# Refining a minibinder against a bacterial LmbE family protein

The target is a bacterial LmbE family protein: MANVVVFAPHPDDETLGCGATLLKHLAKGDQVSWVIVTRMTEQMGFDAERQAKRQAEIEQVAEAYGFHHVFELGFPVAELDRVAMKDLVGACSEVIQQTQANVLYLPYRGDAHSDHAYVYDAVSACTKNFRYPSVRSVRVYETLSETGFGLNTQDTGFHPNLWVDVTDFLSRKIELMAYFESEMANHPFPRSEASLRALAVLRGAQIQTEAAEAFMSVKEVEV

The starting design is a 64-residue minibinder: MSEPAFNLAFSLFRFRLRQAVERGESTEEILEEAIRYFRENGEEARLRELRRRFRRFLERFRRR

Predicted starting complex, target first:
């Protein structure tokens, strides 16, 4: 049994990037904690009704997955550049220590949305084994609507080195993504059922399975 | 207290409450510790709401 912690800058990033893998962890008896780093704010144009709807979606998704713990950190969405890094690192550090996290999932630093880079930097600061001895695996996920849209020319790109066979979990991932009603739309919208299936099929083809999710493993401790 | 500090503390107390339920341990001491913590950190106006939210959270895990 492993303690798995997934860091999502926004609710849905975890499902887009590793939803089928998280379902596979849960099916194996691993404990999965969902860390939601940001929240919608009135200042960013999200009225109270929209915020309440998102809160309901978060609760429904957590129940539908069977996540063991949900940590809502509540930093302001799209404003992580205005948050003191020590506060963001401190919050991530506390979660990793309290959960005794073994496996960390975090967003790709090169993603188009700036919140992804800040979350990557904060979580990656919490991985030195003399401070976080429980951490055995640090895995970076891709996000359909973000990873392919990054324009930083010094970014080396998302180059996976870890594939997870999710053949038995892809349909359930699609169902869970639909709980985030406002985030999905028909092809050619990047967050479409067609795009999610196409990515999983492509990643599966790379390892001769029907479907896979791909990761950049940036730290693995073999014990 | 700041919004992020509040939210982290709230999430950590929920984590501890669920662990206590899973282990068959008392949740009342943790609940009172949580309420005391928020009172001491300037959240007196929200204590009744917080107690209600923590108790509602616990009810989700005590059903069969």
């Amino acid at each position: 049994m492993a303690n798995v912690v997934v860091f999502a800058p926004h609710p849905d990033d975890e499902t887009l990037g590793c939803g089928a893998t998280l379902l596979k962890h849960l099916a194996k008896g691993d404990q999965v904690s969902w860390v939601i780093v940001t929240r919608m704010t009135e200042q960013m144009g999200f009225d109270a009704e929209r915020q309440a709807k998102r809160q309901a979606e978060i609760e429904q998704v957590a129940e539908a997955y069977g996540f063991h713990h949900v940590f809502e950190l509540g930093f302001p969405v799209a404003e992580l550049d205005r948050v003191a890094m020590k506060d963001l690192v401190g919050a991530c550090s506390e979660v990793i220590q309290q959960t005794q996290a073994n496996v960390l999932y975090l967003p790709y630093r090169g993603d188009a949305h700036s919140d992804h880079a800040y979350v990557y930097d904060a979580v990656s600061a919490c991985t030195k084994n003399f401070r976080y001895p429980s951490v055995r695996s640090v895995r970076v996920y891709e996000t359909l609507s973000e990873t392919g849209f990054g324009l930083n020319t010094q970014d080396t790109g998302f180059h996976p080195n870890l594939w997870v066979d999710v053949t038995d979990f892809l349909s359930r991932k699609i169902e869970l993504m639909a709980y985030f009603e406002s985030e999905m739309a028909n092809h050619p919208f990047p967050r479409s059922e067609a795009s999610l299936r196409a990515l999983a099929v492509l990643r599966g083809a790379q390892i001769q399975t029907e479907a896979a999710e791909a990761f950049m493993s940036v730290k693995e401790v073999e014990v | 207290m700041s919004e992020p500090a509040f939210n982290l503390a709230f999430s950590l107390f929920r984590f501890r409450l669920r662990q206590a339920v899973e282990r068959g341990e008392s949740t009342e001491e943790i609940l009172e510790e949580a309420i005391r913590y928020f009172r001491e950190n300037g959240e007196e106006a929200r204590l009744r709401e917080l107690r209600r939210r923590f108790r509602r959270f616990l009810e989700r895990f005590r059903r069969r």

The binder's first helix lies along a target strand, H69 to E72, with its flanking loops and a neighbouring helix bearing A91, E94, Q98 and T99. Binder L8, L12 and F15 supply nonpolar packing, while binder S11 hydrogen-bonds to the strand's backbone. Below, target residues are always labelled as such, and all others belong to the binder.

Every structure and outcome here is computed, and none is measured. Each mutant is compared with the working design, the best sequence up to that point.

## 1. Q19E

The swap Q19E is predicted to strengthen binding. In the first helix, Q19 has no lasting contact with the target, whereas E19 rests against target H69 and hydrogen-bonds to it. A carboxylate is a good acceptor for a histidine NH, which may outweigh the loss of R18's hydrogen bond to the backbone of target F67. This mutant becomes the working design.

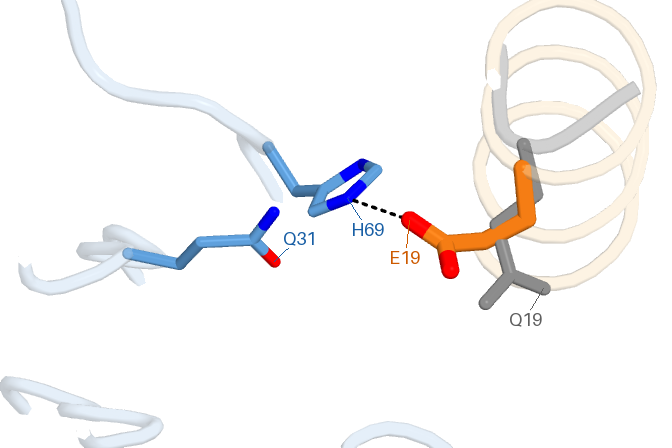
Q19E beside target Q31 and H69, with the old side chain in gray, the new one in orange and target residues in blue. The close-ups each come from a single predicted structure, whose polar contacts are dashed; the text follows the consensus of the predictions, so the two can differ.

## 2. M1P and R18K

With M1P and R18K, the design ranks higher. Neither residue at position 1 holds a target contact. K18 stays against target H69 but gives up arginine's hydrogen bond to the backbone of target H68, and R14 loses its own to target V70.

In the third helix, R53 gains salt bridges to target E59 and E72, although E49 also approaches the like-charged target E59. The new bridges may explain the gain, but neither swap can be credited alone. Both are kept.

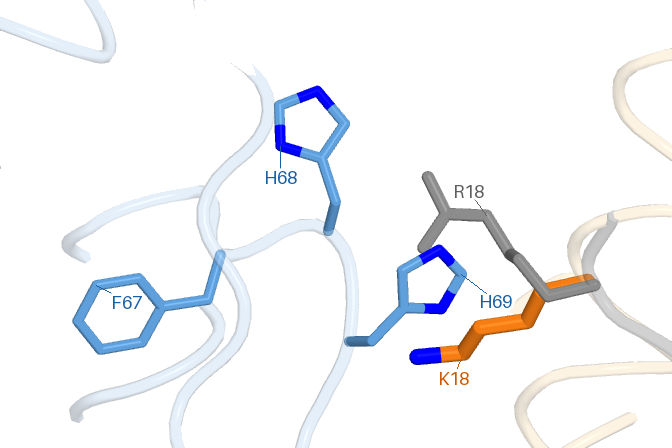
R18K with target F67, H68 and H69.

## 3. L8F

Computed binding goes down with L8F. Leucine sits against target A91 and E94, and the larger ring additionally reaches target L73 and V95. However, neighbouring N7 loses both its packing against target L73 and its hydrogen bond to that residue's backbone. The extra bulk seems to disturb the fit next door, and L8 stays.

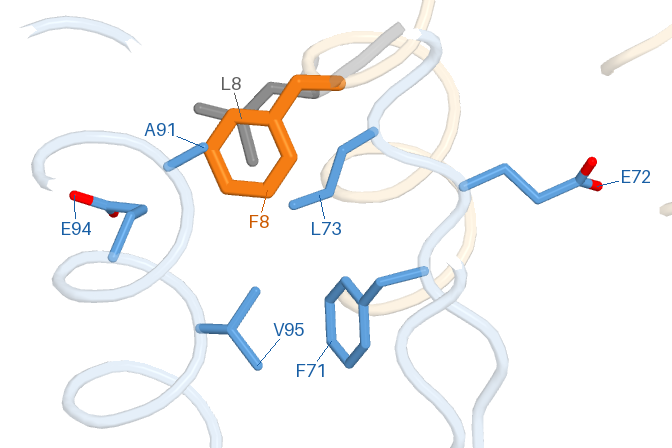
L8F among target F71, E72, L73, A91, E94 and V95.

## 4. N41E

The N41E mutant ranks far lower. Position 41, in the second helix, makes no steady target contact before or after. Elsewhere, hydrogen bonds from N7 to target L73 and from E19 to target H69 disappear, while new contacts include a salt bridge from E3 to target R39. These shifts do not explain how a remote swap costs so much. The working design is unchanged.

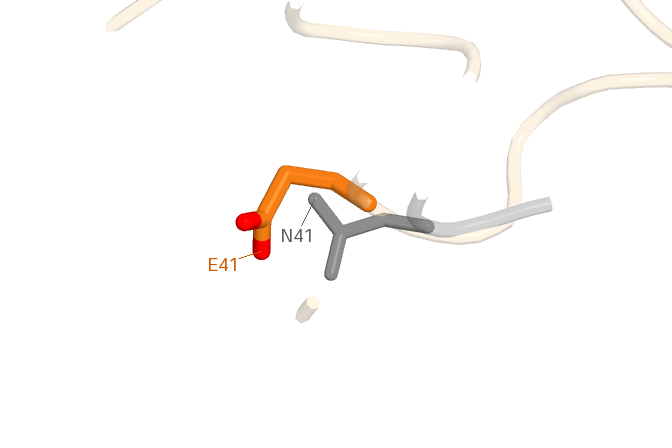
N41E, with the old binder overlaid on the new pose and no target residue near enough to draw.

## 5. R14M, N41E and E43Q

Combining R14M, N41E and E43Q gives a mutant that is superior by the score. R14 only grazes target V70, and M14 has no stable partner. Position 41 and loop position 43 remain off the interface.

The contacts account for neither the gain nor the contrast with N41E alone, but the result suggests that a swap's effect can depend on the surrounding sequence. All three are carried forward.

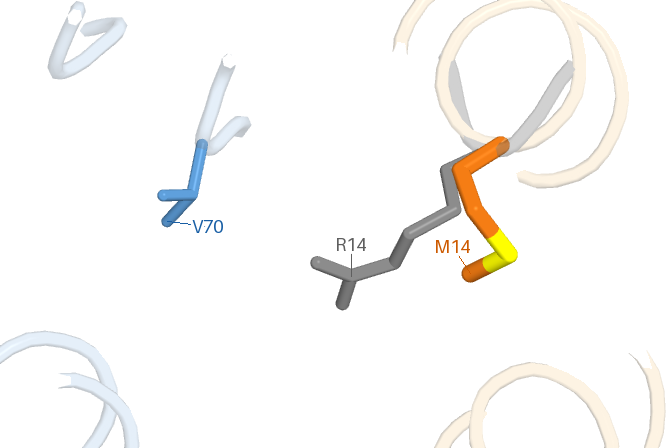
R14M near target V70.

## 6. K18Q

The K18Q mutant is predicted to bind more tightly. Lysine merely leans on target H69, while glutamine keeps that packing and adds a hydrogen bond. Its neutral amide can donate or accept, a useful property opposite histidine. Since this is a lone swap, the added bond is a plausible cause. Q18 joins the working design.

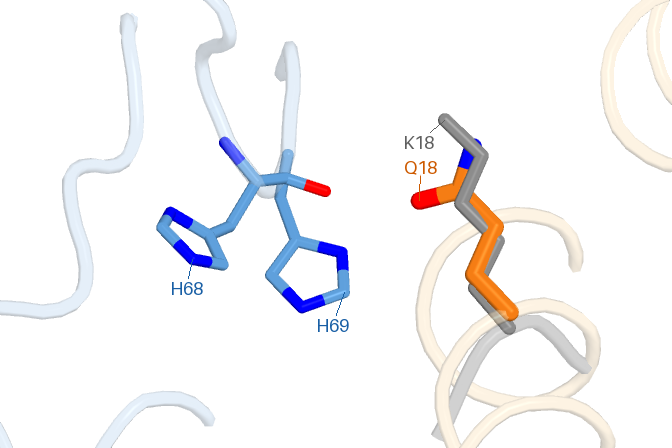
K18Q alongside target H68 and H69.

## 7. L8V

L8V is predicted to weaken binding. The shorter, beta-branched valine still meets target A91 but trades target E94 for target L73. Despite some new packing nearby, N7 again loses its hydrogen bond to the backbone of target L73. A larger and a smaller residue thus share the same loss, suggesting that leucine sets a suitable spacing between helix and target. L8 is retained.

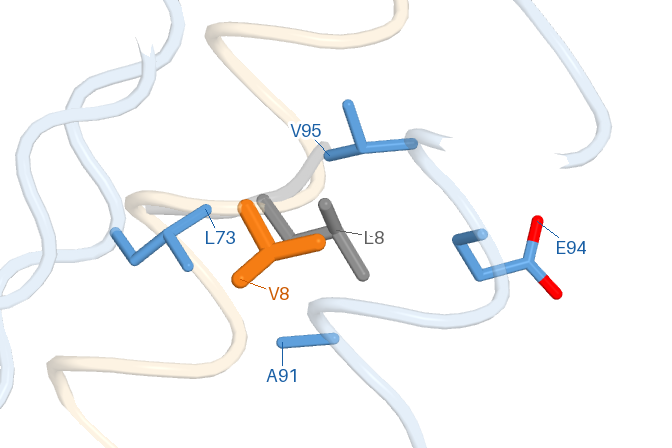
L8V with target L73, A91, E94 and V95.

## 8. N7F, S11R and Q18L

The mutant carrying N7F, S11R and Q18L is far inferior by the score. It cannot be placed reliably on the target, so its contacts are unknown. In the working design, N7 and S11 hydrogen-bond to the backbone of target L73 and E72 respectively, and Q18 bonds to target H69. Phenylalanine and leucine side chains cannot make such bonds, and arginine may be too large for serine's place. The individual effects cannot be separated, and all three swaps are dropped.

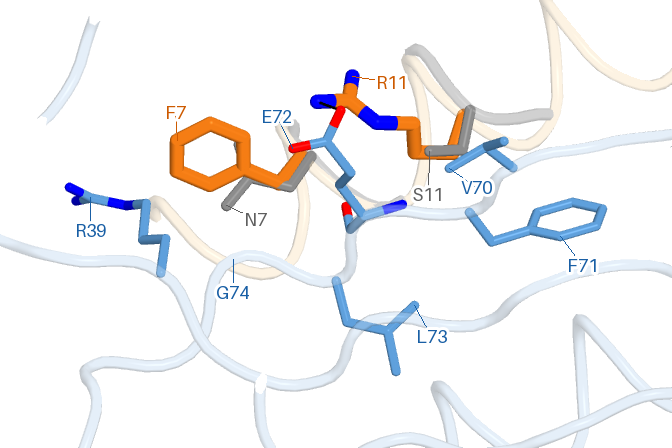
N7F and S11R with target R39 and V70 through G74.

## 9. R53Q

R53Q ranks lower. From the third helix, arginine forms a salt bridge with target E72, whereas the shorter, neutral glutamine only brushes target E59. Removing a positive charge from this acidic neighbourhood is the likely cost, and R53 stays.

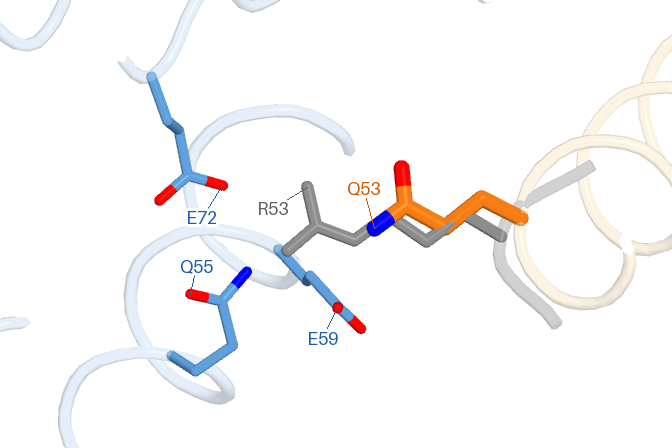
R53Q near target Q55, E59 and E72.

## 10. S11T and Q18K

With S11T and Q18K together, computed binding goes down. Threonine preserves serine's contacts with target F71 and E72 and adds a hydrogen bond to the backbone of target V70. Lysine, however, loses glutamine's bond to target H69 and scarcely reaches it, while R56 loses its salt bridge to target E63. Because Q18K reverses an earlier gain, the decline need not come from threonine. Neither swap is kept.

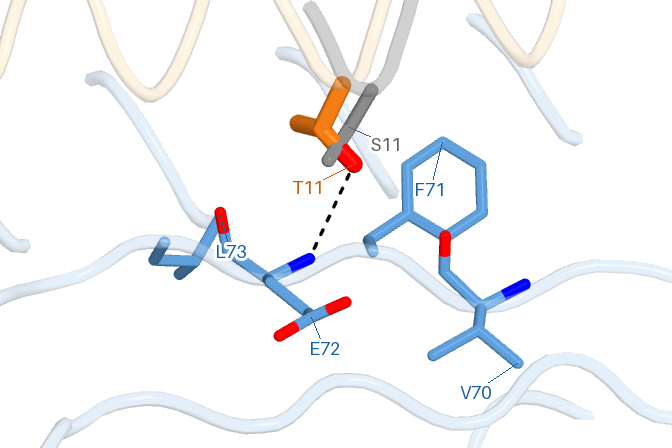
S11T beside target V70, F71, E72 and L73.

## 11. S2P, S11G and Q18K

The combination of S2P, S11G and Q18K is predicted to bind more weakly. Position 2, in the terminal loop, stays clear of the target. Glycine lacks the hydroxyl that bonds to the backbone of target E72, and retains little contact with target F71. K18 still lies against target H69 but bonds instead to the backbone of target H68. Either interface change could contribute, and the mutant is set aside.

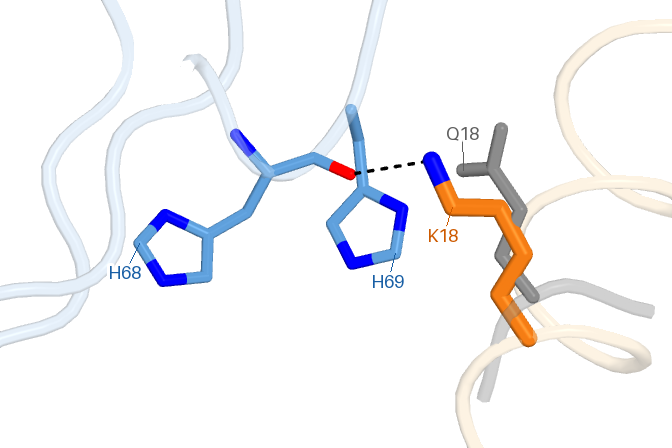
Q18K next to target H68 and H69.

## 12. E49R

E49R is inferior by the score. E49 lies close to target E59, so reversing its charge should remove a repulsion. Yet R49 finds no steady partner. R53 gains a bridge to target E59, but R52 and R56 lose theirs to target E59 and E63. One possibility is that E49 helps organize the arginines along its own helix. It remains in place.

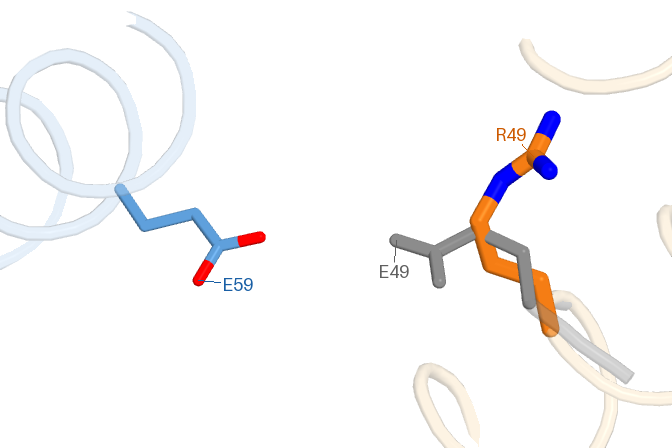
E49R with target E59.

## 13. Q18N, R52K and R56L

Computed binding goes down sharply with Q18N, R52K and R56L. Asparagine, one methylene shorter than glutamine, loses the hydrogen bond to target H69. K52 keeps a positive charge but not the bridge to target E59, and nonpolar L56 cannot bridge to target E63. R60 also parts from target E63. Weakening two regions at once may explain the size of the drop, and none of the swaps is retained.

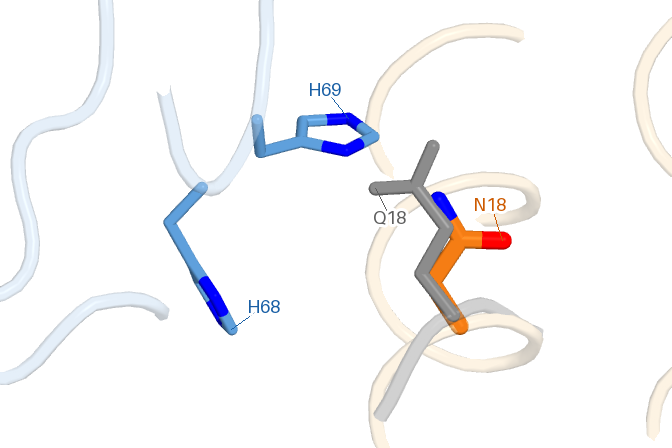
Q18N beside target H68 and H69.

## 14. L12H, F15I and R53K

Together, L12H, F15I and R53K rank far lower, and no dependable bound arrangement emerges. In the working design, L12 lies against target E94 and Q98, F15 nestles among target H69, F71, Q98 and T99, and R53 pairs with target E72. A more polar residue at 12 and the loss of the ring at 15 could undermine the central packing, though the shorter lysine may also matter. The mutant is discarded.

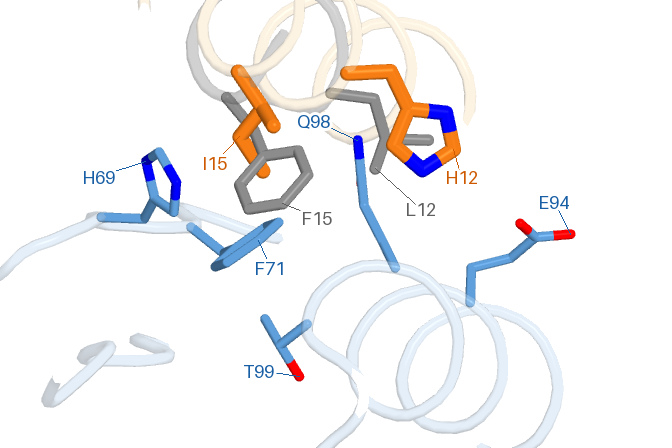
F15I and L12H among target H69, F71, E94, Q98 and T99.

## 15. S11G, Q18K and E19K

S11G, Q18K and E19K leave computed binding about the same. G11 loses serine's contacts, but its backbone hydrogen-bonds to target H69. K18 bonds to target H69 and the backbone of target H68, while K19 leaves target H69 to bond with target Q31 and rest on target H68. These new contacts may offset the losses, which include the salt bridges of R52 and R53. With no clear gain, the working design stands.

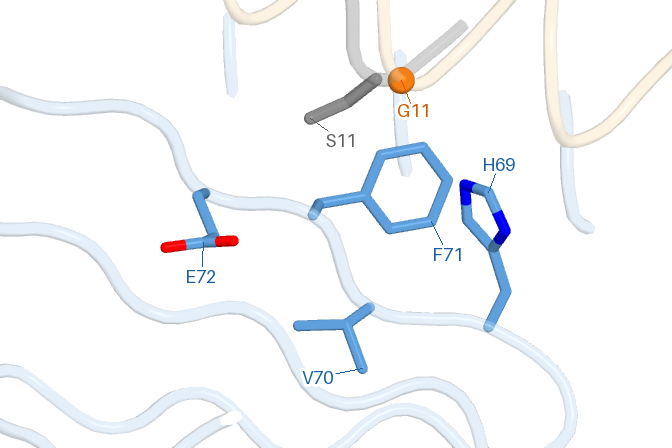
S11G along target H69, V70, F71 and E72.

## The resulting design

The best design overall is mutant 6, which carries M1P, R14M, R18Q, Q19E, N41E and E43Q relative to the start. It ranks far higher than the starting design, and its interface is predicted with confidence.

Its sequence is: PSEPAFNLAFSLFMFRLQEAVERGESTEEILEEAIRYFREEGQEARLRELRRRFRRFLERFRRR

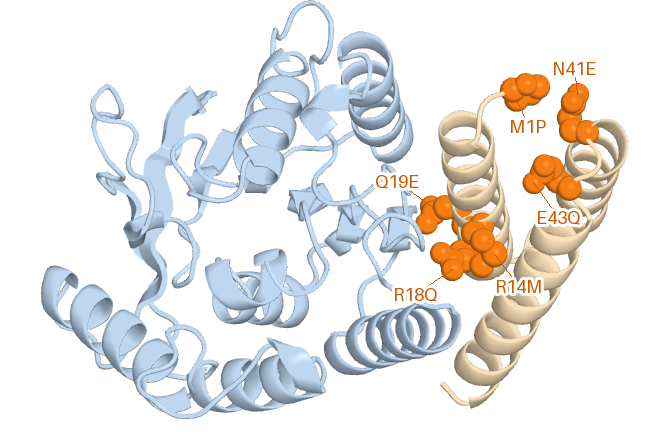
The whole final complex, with the target in pale blue, the binder in pale orange and side chains that differ from the start as orange spheres.

## What this target wants from a binder

The predictions favor a first helix with well-fitted nonpolar side chains: P4 against target F75, L8 and L12 against the target helix, and F15 between that helix and the strand. Leucine outranks both phenylalanine and valine at position 8. The case for L12 and F15 rests on their contacts and one combined mutant.

Polar residues complete this face. N7 and S11 hydrogen-bond to the target backbone, and Q18 and E19, each supported by a single swap, engage target H69. On the third helix, the predictions favor arginines at 52, 53, 56 and 60 facing target E59, E63 and E72, with R53 the only one tested alone.

The modelled results argue against resizing position 8, stripping out several hydrogen-bonding side chains, or removing those arginines without compensating contacts. They also caution against reversing the charge at E49, since relieving an apparent repulsion can cost salt bridges nearby.